The surface this binder covers is largely helical, a band of greasy side chains interspersed with charged and polar ones. It belongs to a fungal N-terminal domain-containing protein from the Colletotrichum gloeosporioides species complex, and the binder is a nanobody. Every structure and every shift in binding here comes from computation, with nothing measured.

Target sequence: MAEALGVTASLIAILELSTKTIAYILAARNAAREKADLASEIRACQILISGIIGVVDSDHWTTTLEVLSQPGGPLAALEAIFIEILEKIDSRDGWRRGLRALKWPFDEKHIKNLLVKIGGHKESLCLALSGETRLVLSKLAH

Starting nanobody, numbered sequentially along the chain: QVQLVESGGGLVQAEGSLRLSCLVSGDISNVIYIGWYRQAPGKQREFVARILSSGRTDYADSVRGRFTISKDNSKKTLYLQMGSLQPEDTAVYYCRLFDLFSYWGQGTQVTVSS

The two are predicted to dock like this:
């Protein structure tokens, strides 16, 4: 029987994927000045995902988290974006195993588009985390 | 190193079903996704379906609802269950694993006759 990933395991997988994505962005040679902006936006998403993992034990939060991770939701969209970035950096011509073999494949317009998309999904996660944190703190005040 | 071996291809009548398998060997601890691509004669290789490390599945629009991707981690095998097959599904089907490098199998032929 195939093993199914839970919501927490999915979040950890996306967090690990984002770490790999940042590492490849920073290591790619001939990169545009904007690579730091892209890495910074992805790191902001990491902080939010880590925060969500930190509150995932709540039964209430588990239901909200399932909504966030639906197809078309911000977690699915971010995962797809990170894979797109990694596939673009990884050459199909049998690029070398070392990170120094990576070439920067993005023009300025593509980077700006990625930043807008990531920023929007970042805001969605930020709003969800802020709301759930207030609910948890309200319960504890009793 | 990762190695992929596809099997299960063959000749099938339109509206028929077929199940493809992809046996995976080697180090899979860093897999980002594993999936299926296909290439029809005279066409470019195209995406069919994949399973992401998060557990999410993606399908090409042309196969959504007819094909189901699944995996059995204990057997290190990826499956593609193909139903409601049509002649346009005729292609060589390739297994692909992406872990920052792309690994491809040799492919298995699927032929759908009308």
């Amino acid at each position: 029987m195939a093993e199914a990933l839970g919501v927490t395991a999915s979040l950890i997988a996306i967090l690990e994927l984002s770490t790999k994505t940042i590492a490849y962005i920073l290591a790619a040679r001939n990169a545009a000045r904007e690579k730091a902006d892209l890495a910074s936006e992805i790191r902001a998403c990491q902080i939010l995902i880590s925060g969500i993992i930190g509150v995932v034990d709540s039964d209430h939060w588990t239901t909200t988290l399932e909504v966030l991770s639906q197809p078309g939701g911000p977690l699915a969209a971010l995962e797809a974006i990170f894979i797109e970035i990694l596939e673009k950096i990884d050459s199909r011509d049998g690029w070398r195993r070392g990170l120094r073999a990576l070439k920067w494949p993005f023009d300025e317009k593509h980077i700006k588009n990625l930043l807008v998309k990531i920023g929007g999904h970042k805001e969605s996660l930020c709003l969800a985390l802020s709301g759930e944190t207030r609910l948890v703190l309200s319960k504890l005040a009793h | 190193q990762v190695q992929l071996v596809e099997s299960g291809g063959g000749l099938v009548q339109a509206e028929g079903s077929l199940r493809l398998s992809c046996l995976v060997s080697g180090d899979i601890s860093n897999v980002i996704y594993i999936g299926w691509y296909r290439q029809a004669p005279g066409k470019q290789r195209e995406f069919v379906a994949r399973i992401l490390s998060s557990g999410r599945t993606d399908y090409a629009d042309s196969v959504r609802g007819r094909f189901t991707i699944s995996k059995d981690n204990s057997k290190k095998t990826l499956y593609l269950q193909m139903g409601s097959l049509q002649p346009e599904d005729t292609a060589v089907y390739y297994c692909r694993l992406f872990d920052l490098f792309s690994y491809w199998g040799q492919g298995t032929q699927v032929t759908v006759s009308s």

Each step mutates the template, the best design so far. Mutated residues are always the binder's, and the residues they touch are the target's.

What happens with leucine in place of Phe98, a CDR3 residue that rests against Leu86 and Glu87?

Result: The mutation is predicted to weaken binding greatly, and no reliable complex emerges. Leucine is also hydrophobic, so the broad, flat ring probably supplies a fit that a smaller, branched side chain cannot.

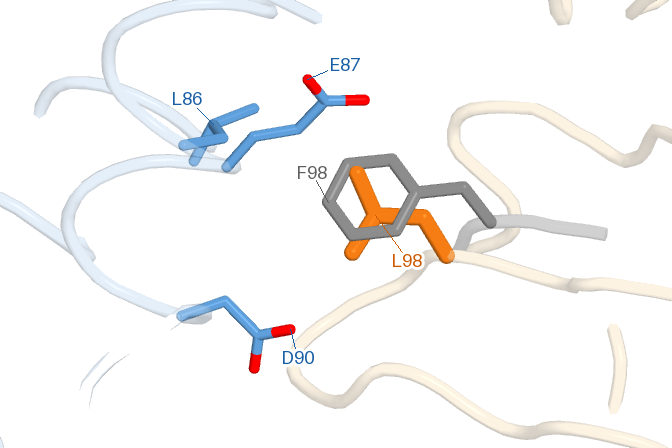
Leucine (orange) in place of Phe98 (gray), with the target's Leu86, Glu87 and Asp90 (blue). Here and below, any dashes link polar atoms that lie close in one sampled model; the description keeps to bonds found in a majority of the models.

What about valine in place of Ser53, isoleucine in place of Thr57 and tryptophan in place of Phe101? In CDR2, Ser53 grazes Leu5, Ala13 and Glu79, while Thr57 has no lasting contact. In CDR3, Phe101 brushes Asp90 and Trp95 through Arg97.

Result: This design is predicted to bind more tightly and becomes the template. Val53 sits against Ala13, Trp101 lies on the target's Arg92 and Arg96, and the binder's Ser54 gains Ile14. Ile57 remains uninvolved. Added nonpolar contact may explain the gain, though no single mutation can claim it.

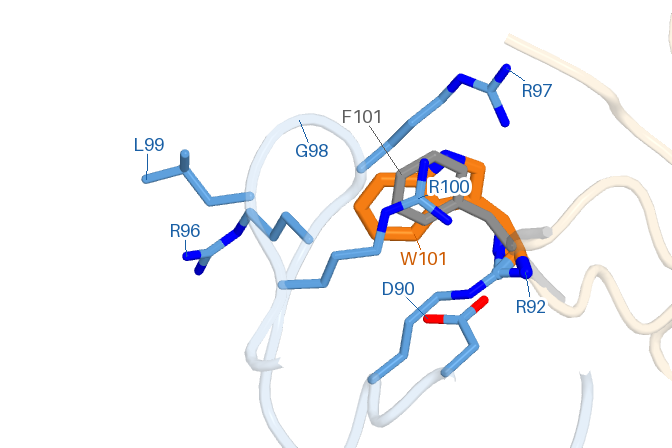
Tryptophan in place of Phe101, with target residues including Asp90, Arg92 and Arg96.

Does it matter if we put glutamate in place of Asp99, a CDR3 residue with no stable hold on the target?

Result: Binding is predicted to weaken, so the aspartate stays. Glutamate finds no steady partner either, leaving the loss unexplained by contacts.

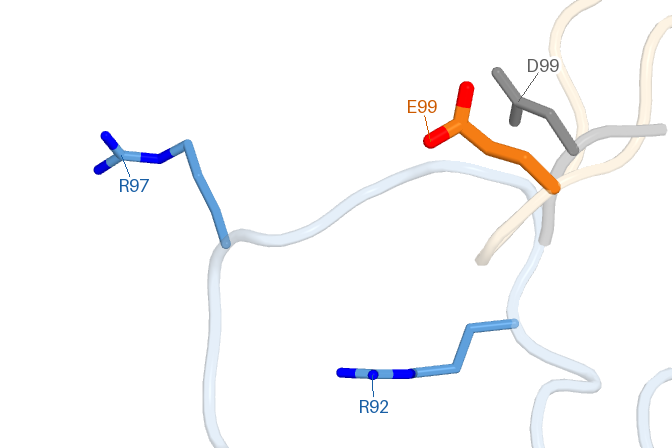
Glutamate in place of Asp99, with the target's Arg92 and Arg97.

Suppose we put glutamate in place of Tyr33, glutamine in place of Ser54, tyrosine in place of Arg96 and leucine in place of Ser102. Tyr33, in CDR1, covers Ile83 and hydrogen-bonds to Glu87, with which the binder's Arg96 forms a salt bridge. Ser54 touches Ile14 and hydrogen-bonds to Ser10 and Glu79, and Ser102 has no regular partner. What follows?

Result: The variant is predicted to bind far more weakly, with no dependable placement. Removing both polar partners of Glu87 and bringing a like charge near it is a plausible cause.

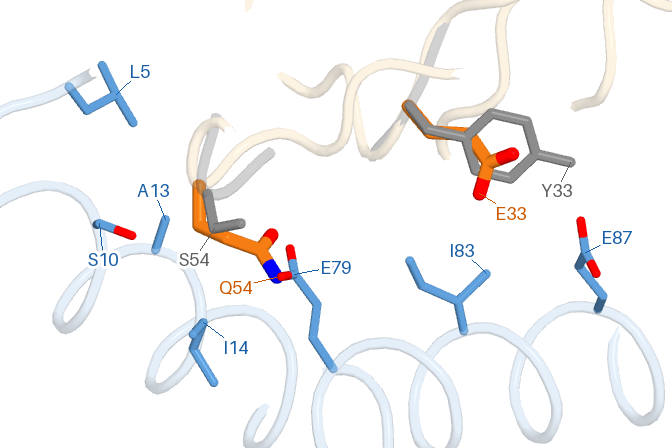
Glutamine in place of Ser54 and glutamate in place of Tyr33, overlaid on the template's pose, with the target's Ser10, Glu79, Ile83 and Glu87.

How about tyrosine in place of Val53, glutamine in place of Arg56 and tryptophan in place of Leu100? Val53 meets Ala13, and Arg56 rests on Ala76 and pairs with Glu79. Leu100, in CDR3, contacts Tyr24 and Leu86, its backbone bonding to Arg92.

Result: Together they are predicted to weaken binding sharply, and the binding position is uncertain. Two bulky rings may crowd the interface, but their effects cannot be separated from the change at 56.

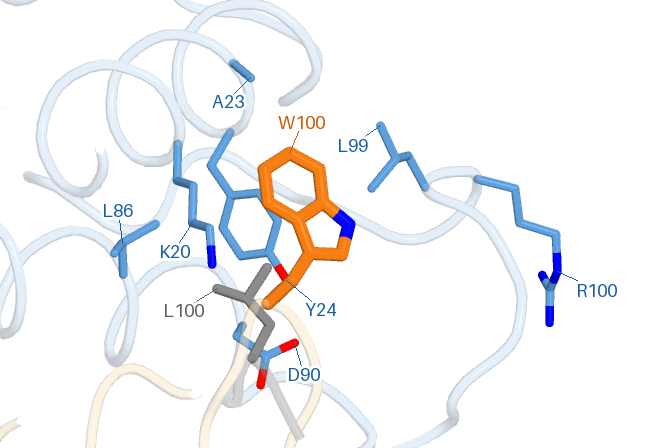
Tryptophan in place of Leu100, with target residues including Lys20, Tyr24 and Leu86.

Trp101 lies against the target's Arg92 and Arg96. What do you expect from glycine in place of Trp101?

Result: Binding is predicted to stay about the same, and the template is kept. Glycine merely skims Asp90. The ring's contacts therefore seem dispensable, which suggests that the earlier gain owes more to Val53 or Ile57.

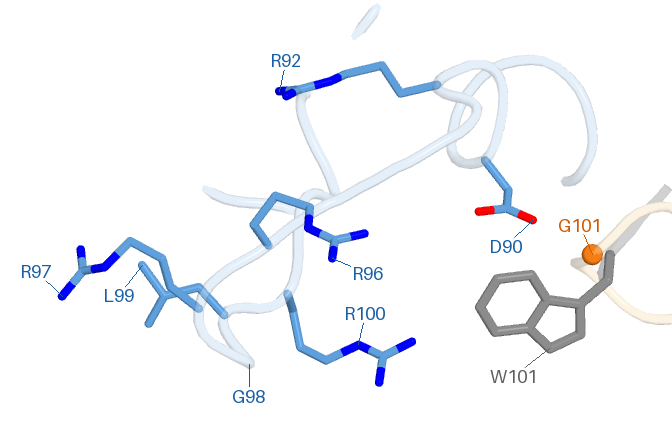
Glycine in place of Trp101, with target residues including Asp90, Arg92 and Arg96.

Now take isoleucine in place of Arg50, serine in place of Leu52, tyrosine in place of Trp101 and glutamate in place of Ser102. In CDR2, Arg50 lightly touches Ile83 and Glu87, and Leu52 presses on Glu79 and Ile83. Trp101 has its two arginines, and Ser102 is free. Which way does this go?

Result: The design is predicted to bind much more weakly and yields no trustworthy complex. Lost hydrophobic cover over Ile83 is one candidate, and a more negative binder facing acidic residues is another.

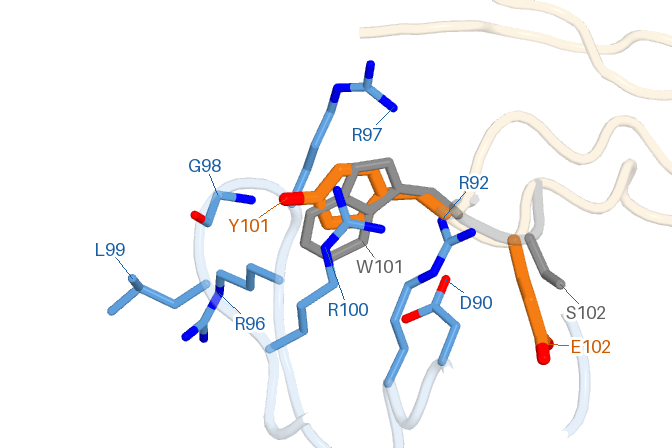
Tyrosine in place of Trp101 and glutamate in place of Ser102, overlaid on the template's pose, with target residues including Asp90, Arg92 and Arg96.

And glycine in place of Leu52 by itself, at that contact with Glu79 and Ile83?

Result: This one mutation is predicted to weaken binding severely. Gly52 loses Ile83 and scarcely reaches Glu79. The binder's Asn30 and Ile32 pick up Lys20, and its Val53 backbone bonds to Glu79, without making up the loss. Position 52 apparently needs a substantial nonpolar side chain to cover the helix.

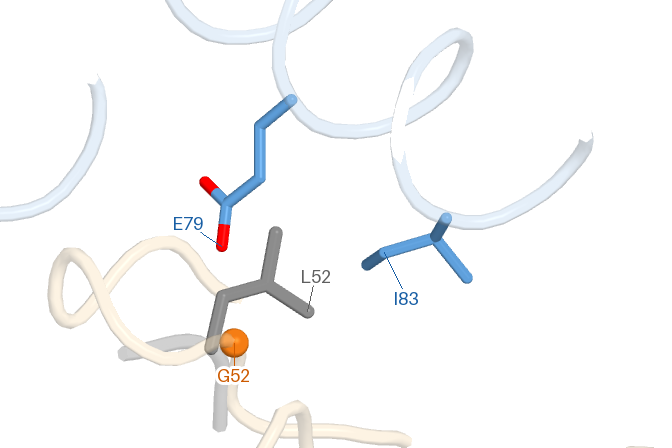
Glycine in place of Leu52, with the target's Glu79 and Ile83.

What if glycine in place of Leu52 comes with phenylalanine in place of Val53, proline in place of Ser54 and phenylalanine in place of Leu100? The three CDR2 residues span Ser10, Ala13, Ile14, Glu79 and Ile83, while Leu100 meets Tyr24 and Leu86.

Result: Binding is again predicted to weaken greatly, with no settled arrangement. Gly52 could account for that alone, and proline lacks serine's hydroxyl and backbone NH. We learn little about either phenylalanine.

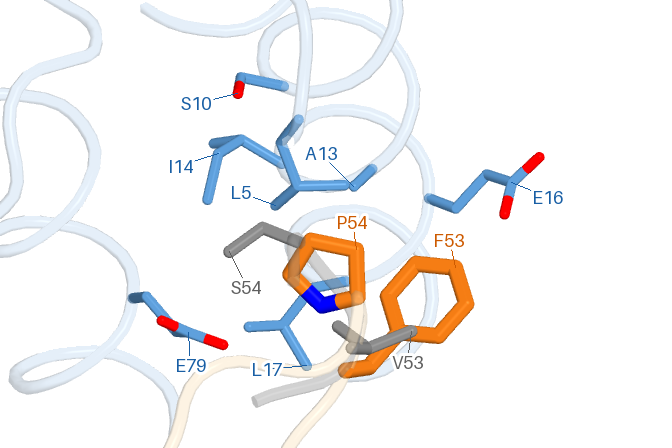
Proline in place of Ser54 and phenylalanine in place of Val53, with target residues including Ser10, Ala13, Ile14 and Glu79.

Asp99 has no steady contact in the template. How does tyrosine in place of Asp99 fare?

Result: It is predicted to bind more weakly. Tyr99 grazes Lys20 and Tyr24, the binder's Ile32 reaches Lys20, and its Leu100 backbone bonds to Tyr24, but Ser54 loses Ile14. Since glutamate also does worse, the short aspartate may help shape CDR3.

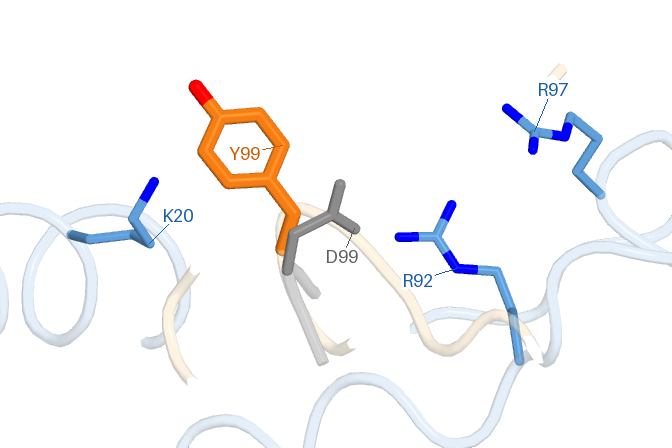
Tyrosine in place of Asp99, with the target's Lys20, Arg92 and Arg97.

Asn30, in CDR1, only just reaches Lys20. What comes of aspartate in place of Asn30?

Result: The variant is predicted to bind about as well as the template, which stands. Asp30 touches Lys20 just as faintly. Opposite charges presumably offer little when they hardly meet.

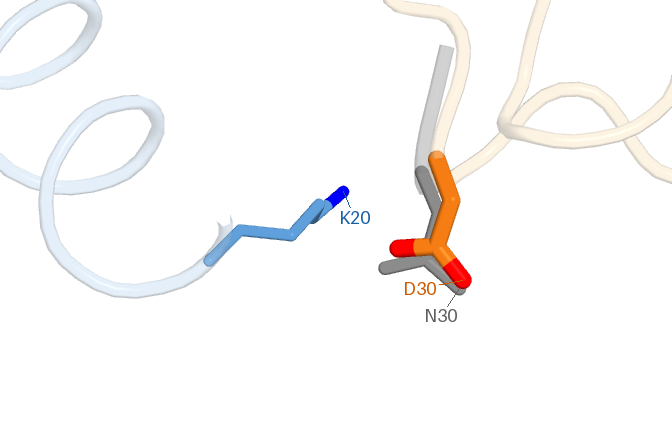
Aspartate in place of Asn30, with the target's Lys20.

Consider lysine in place of both Ser54 and Gly55, tyrosine in place of Leu100 and glutamine in place of Ser102. Ser54 bonds to Ser10 and Glu79, Gly55 brushes Leu5, Leu100 sits on Tyr24 and Leu86, and Ser102 is unengaged. How does the complex respond?

Result: The set is predicted to weaken binding drastically, leaving no credible docking. Long lysines may not fit where CDR2 approaches the helices, even with acidic Glu79 nearby, though the other mutations could contribute.

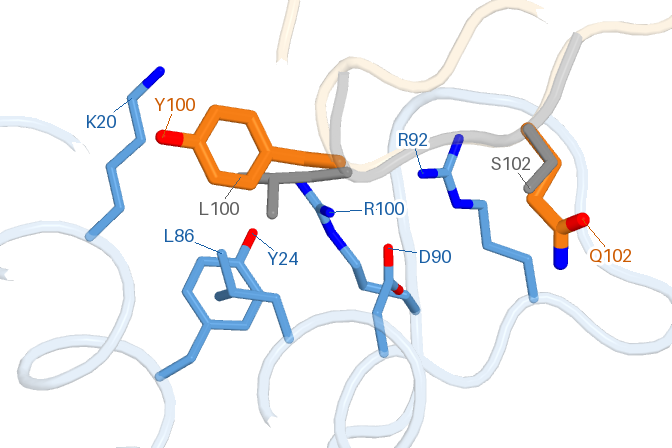
Tyrosine in place of Leu100 and glutamine in place of Ser102, overlaid on the template's pose, with target residues including Tyr24, Leu86 and Asp90.

What does proline in place of Gly55 do, given glycine's light touch on Leu5?

Result: This design is predicted to bind more weakly. Pro55 has no lasting contact, the binder's Val53 loses Ala13, and its Ser54 loses both Ile14 and the backbone bond to Glu79. The rigid ring probably distorts the turn that positions these neighbors.

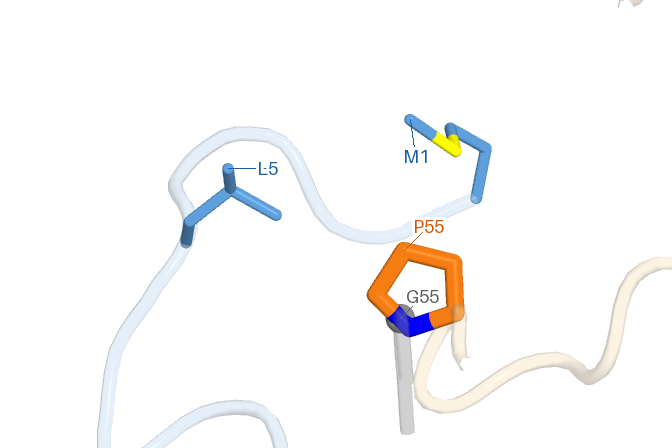
Proline in place of Gly55, with the target's Met1 and Leu5.

What of threonine in place of Ser54, tyrosine in place of Phe98 and lysine in place of Ser102? Ser54 holds Ser10, Ile14 and Glu79, Phe98 lies on Leu86 and Glu87, and Ser102 has no partner.

Result: The trio is predicted to weaken binding. Thr54 keeps Ile14 and Glu79 but loses Ser10, and Tyr98 keeps the ring's contacts. Lys102 bonds to the backbone of Glu87, Asp90 and Gly94 and touches Ser91 and Asp93. Those additions may fail to offset losing Ser10, but the cause is not isolated.

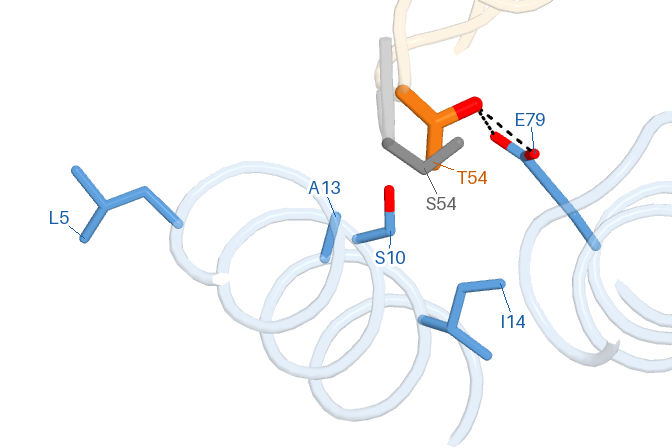
Threonine in place of Ser54, with target residues including Ser10, Ile14 and Glu79.

Leu100 contacts Tyr24 and Leu86, with a backbone bond to Arg92. What about phenylalanine in place of Leu100 on its own?

Result: The mutation is predicted to strengthen binding and joins the template. Phe100 gives up Leu86 and Arg92, keeps Tyr24, and reaches Ile89, Asp90 and the target's Leu102. The binder's Phe98 and Ser102 also engage Asp90. The ring likely fills more of this largely hydrophobic patch.

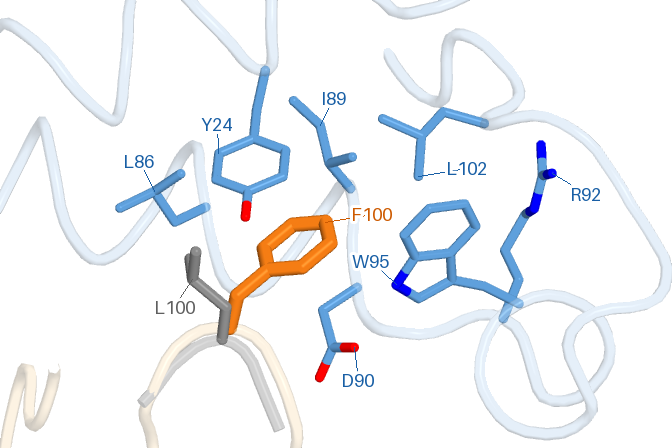
Phenylalanine in place of Leu100, with target residues including Tyr24, Ile89, Asp90 and Leu102.

Next come arginine in place of Tyr33, isoleucine in place of Val53, tryptophan in place of Phe98 and leucine in place of Phe100. Tyr33 and Phe98 share Glu87 and between them cover Ile83, Leu86 and Asp90. Val53 meets Ala13, and Phe100 occupies the patch by Tyr24. What is your guess?

Result: The variant is predicted to bind far more weakly, and its position cannot be established. Leucine at 100 has been compatible before, so suspicion falls mainly on the other three, particularly the two altered rings beside Glu87.

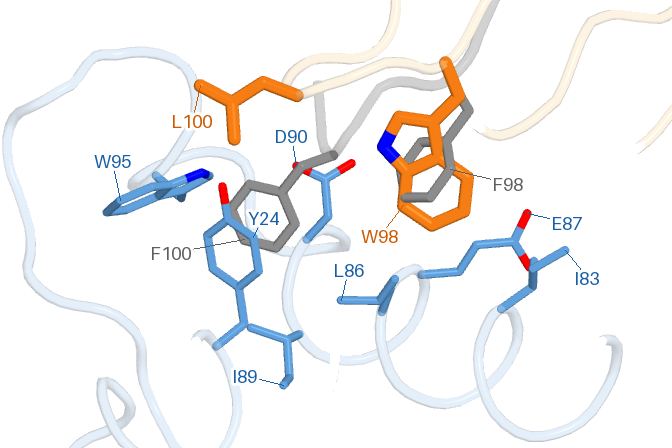
Leucine in place of Phe100 and tryptophan in place of Phe98, overlaid on the template's pose, with target residues including Tyr24, Leu86 and Glu87.

What happens with methionine in place of Leu52, asparagine in place of Arg56, leucine in place of Phe100 and arginine in place of Trp101? Leu52 covers Glu79 and Ile83, and Arg56 touches Leu75 and Ala76 while pairing with Glu79. Phe100 lies by Tyr24 and Ile89, and Trp101 on the target's Trp95 and Arg96.

Result: The combination is predicted to bind more tightly, and all four mutations enter the template. Met52 adds Ala80 to leucine's contacts. Asn56 keeps Ala76 and hydrogen-bonds to Glu79, as does the backbone of the binder's Val53. Leu100 returns to Tyr24 and Leu86, Arg101 skims Asp90, and the binder's Phe98 and Ser102 release Asp90. A closer CDR2 fit may outweigh the CDR3 losses, though individual credit is unknown.

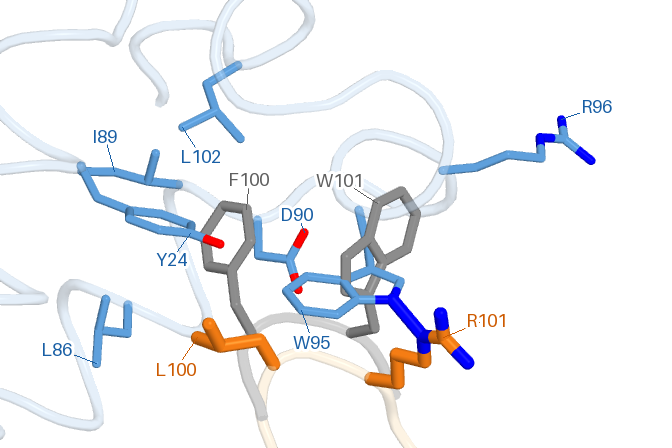
Leucine in place of Phe100 and arginine in place of Trp101, with target residues including Tyr24, Leu86, Asp90 and Trp95.

How about tyrosine in place of Arg50, threonine in place of Ser54, glutamate in place of Asp99 and lysine in place of Arg101? Arg50 leans on Ile83, Ser54 holds Ser10, Ile14 and Glu79, Asp99 has no steady partner, and Arg101 grazes Asp90.

Result: These are predicted to weaken binding greatly, with no convincing complex. Glu99 does worse alone and Thr54 belongs to an earlier weaker design, so their costs may add up, perhaps with crowding from Tyr50.

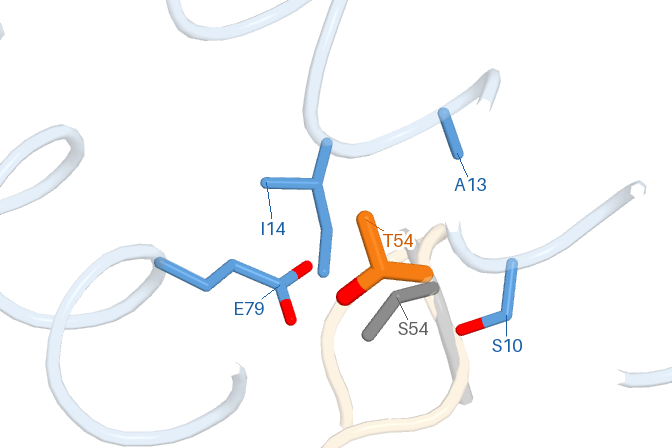
Threonine in place of Ser54, overlaid on the template's pose, with the target's Ser10, Ala13, Ile14 and Glu79.

The best design overall is thus the template carrying Met52, Val53, Asn56, Ile57 and Arg101. It is predicted to bind far more tightly than the starting nanobody, with a confidently modelled interface.

Final sequence: QVQLVESGGGLVQAEGSLRLSCLVSGDISNVIYIGWYRQAPGKQREFVARIMVSGNIDYADSVRGRFTISKDNSKKTLYLQMGSLQPEDTAVYYCRLFDLRSYWGQGTQVTVSS

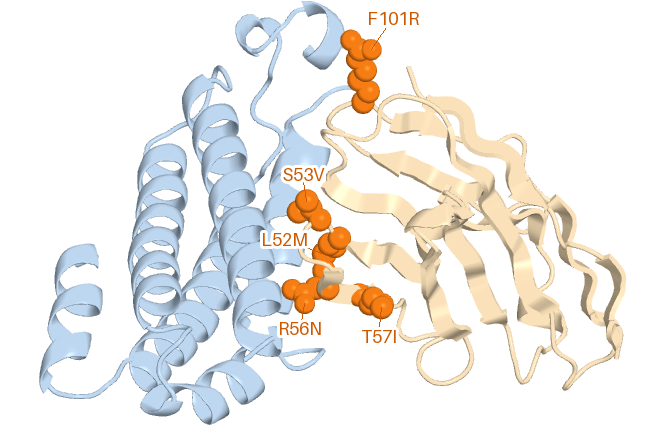
The whole final complex, target in pale blue and binder in pale orange, with side chains that differ from the start as orange spheres.

What, then, does this target want? The predictions favor hydrophobic cover along its helices: leucine or methionine at binder position 52 over Ile83, and phenylalanine at 98 over Leu86. At 100, beside the target's Tyr24, phenylalanine beats leucine in a direct comparison, although the best design has leucine. The binder's Ile32 on Leu17 and Arg50 on Ile83 extend this cover, and its compact Val53 appears to suit Ala13.

The favored designs also supply partners for two target glutamates. Glu79 takes hydrogen bonds from the binder's Ser54 and a polar residue at 56, while Glu87 is held by the binder's Tyr33 and Arg96. Binder positions 30 and 101 look more forgiving. The predictions argue against shrinking the side chains at 52 or 98, putting proline at 55, or replacing Asp99 with something larger, and, less directly, against adding bulk at 53 and 54.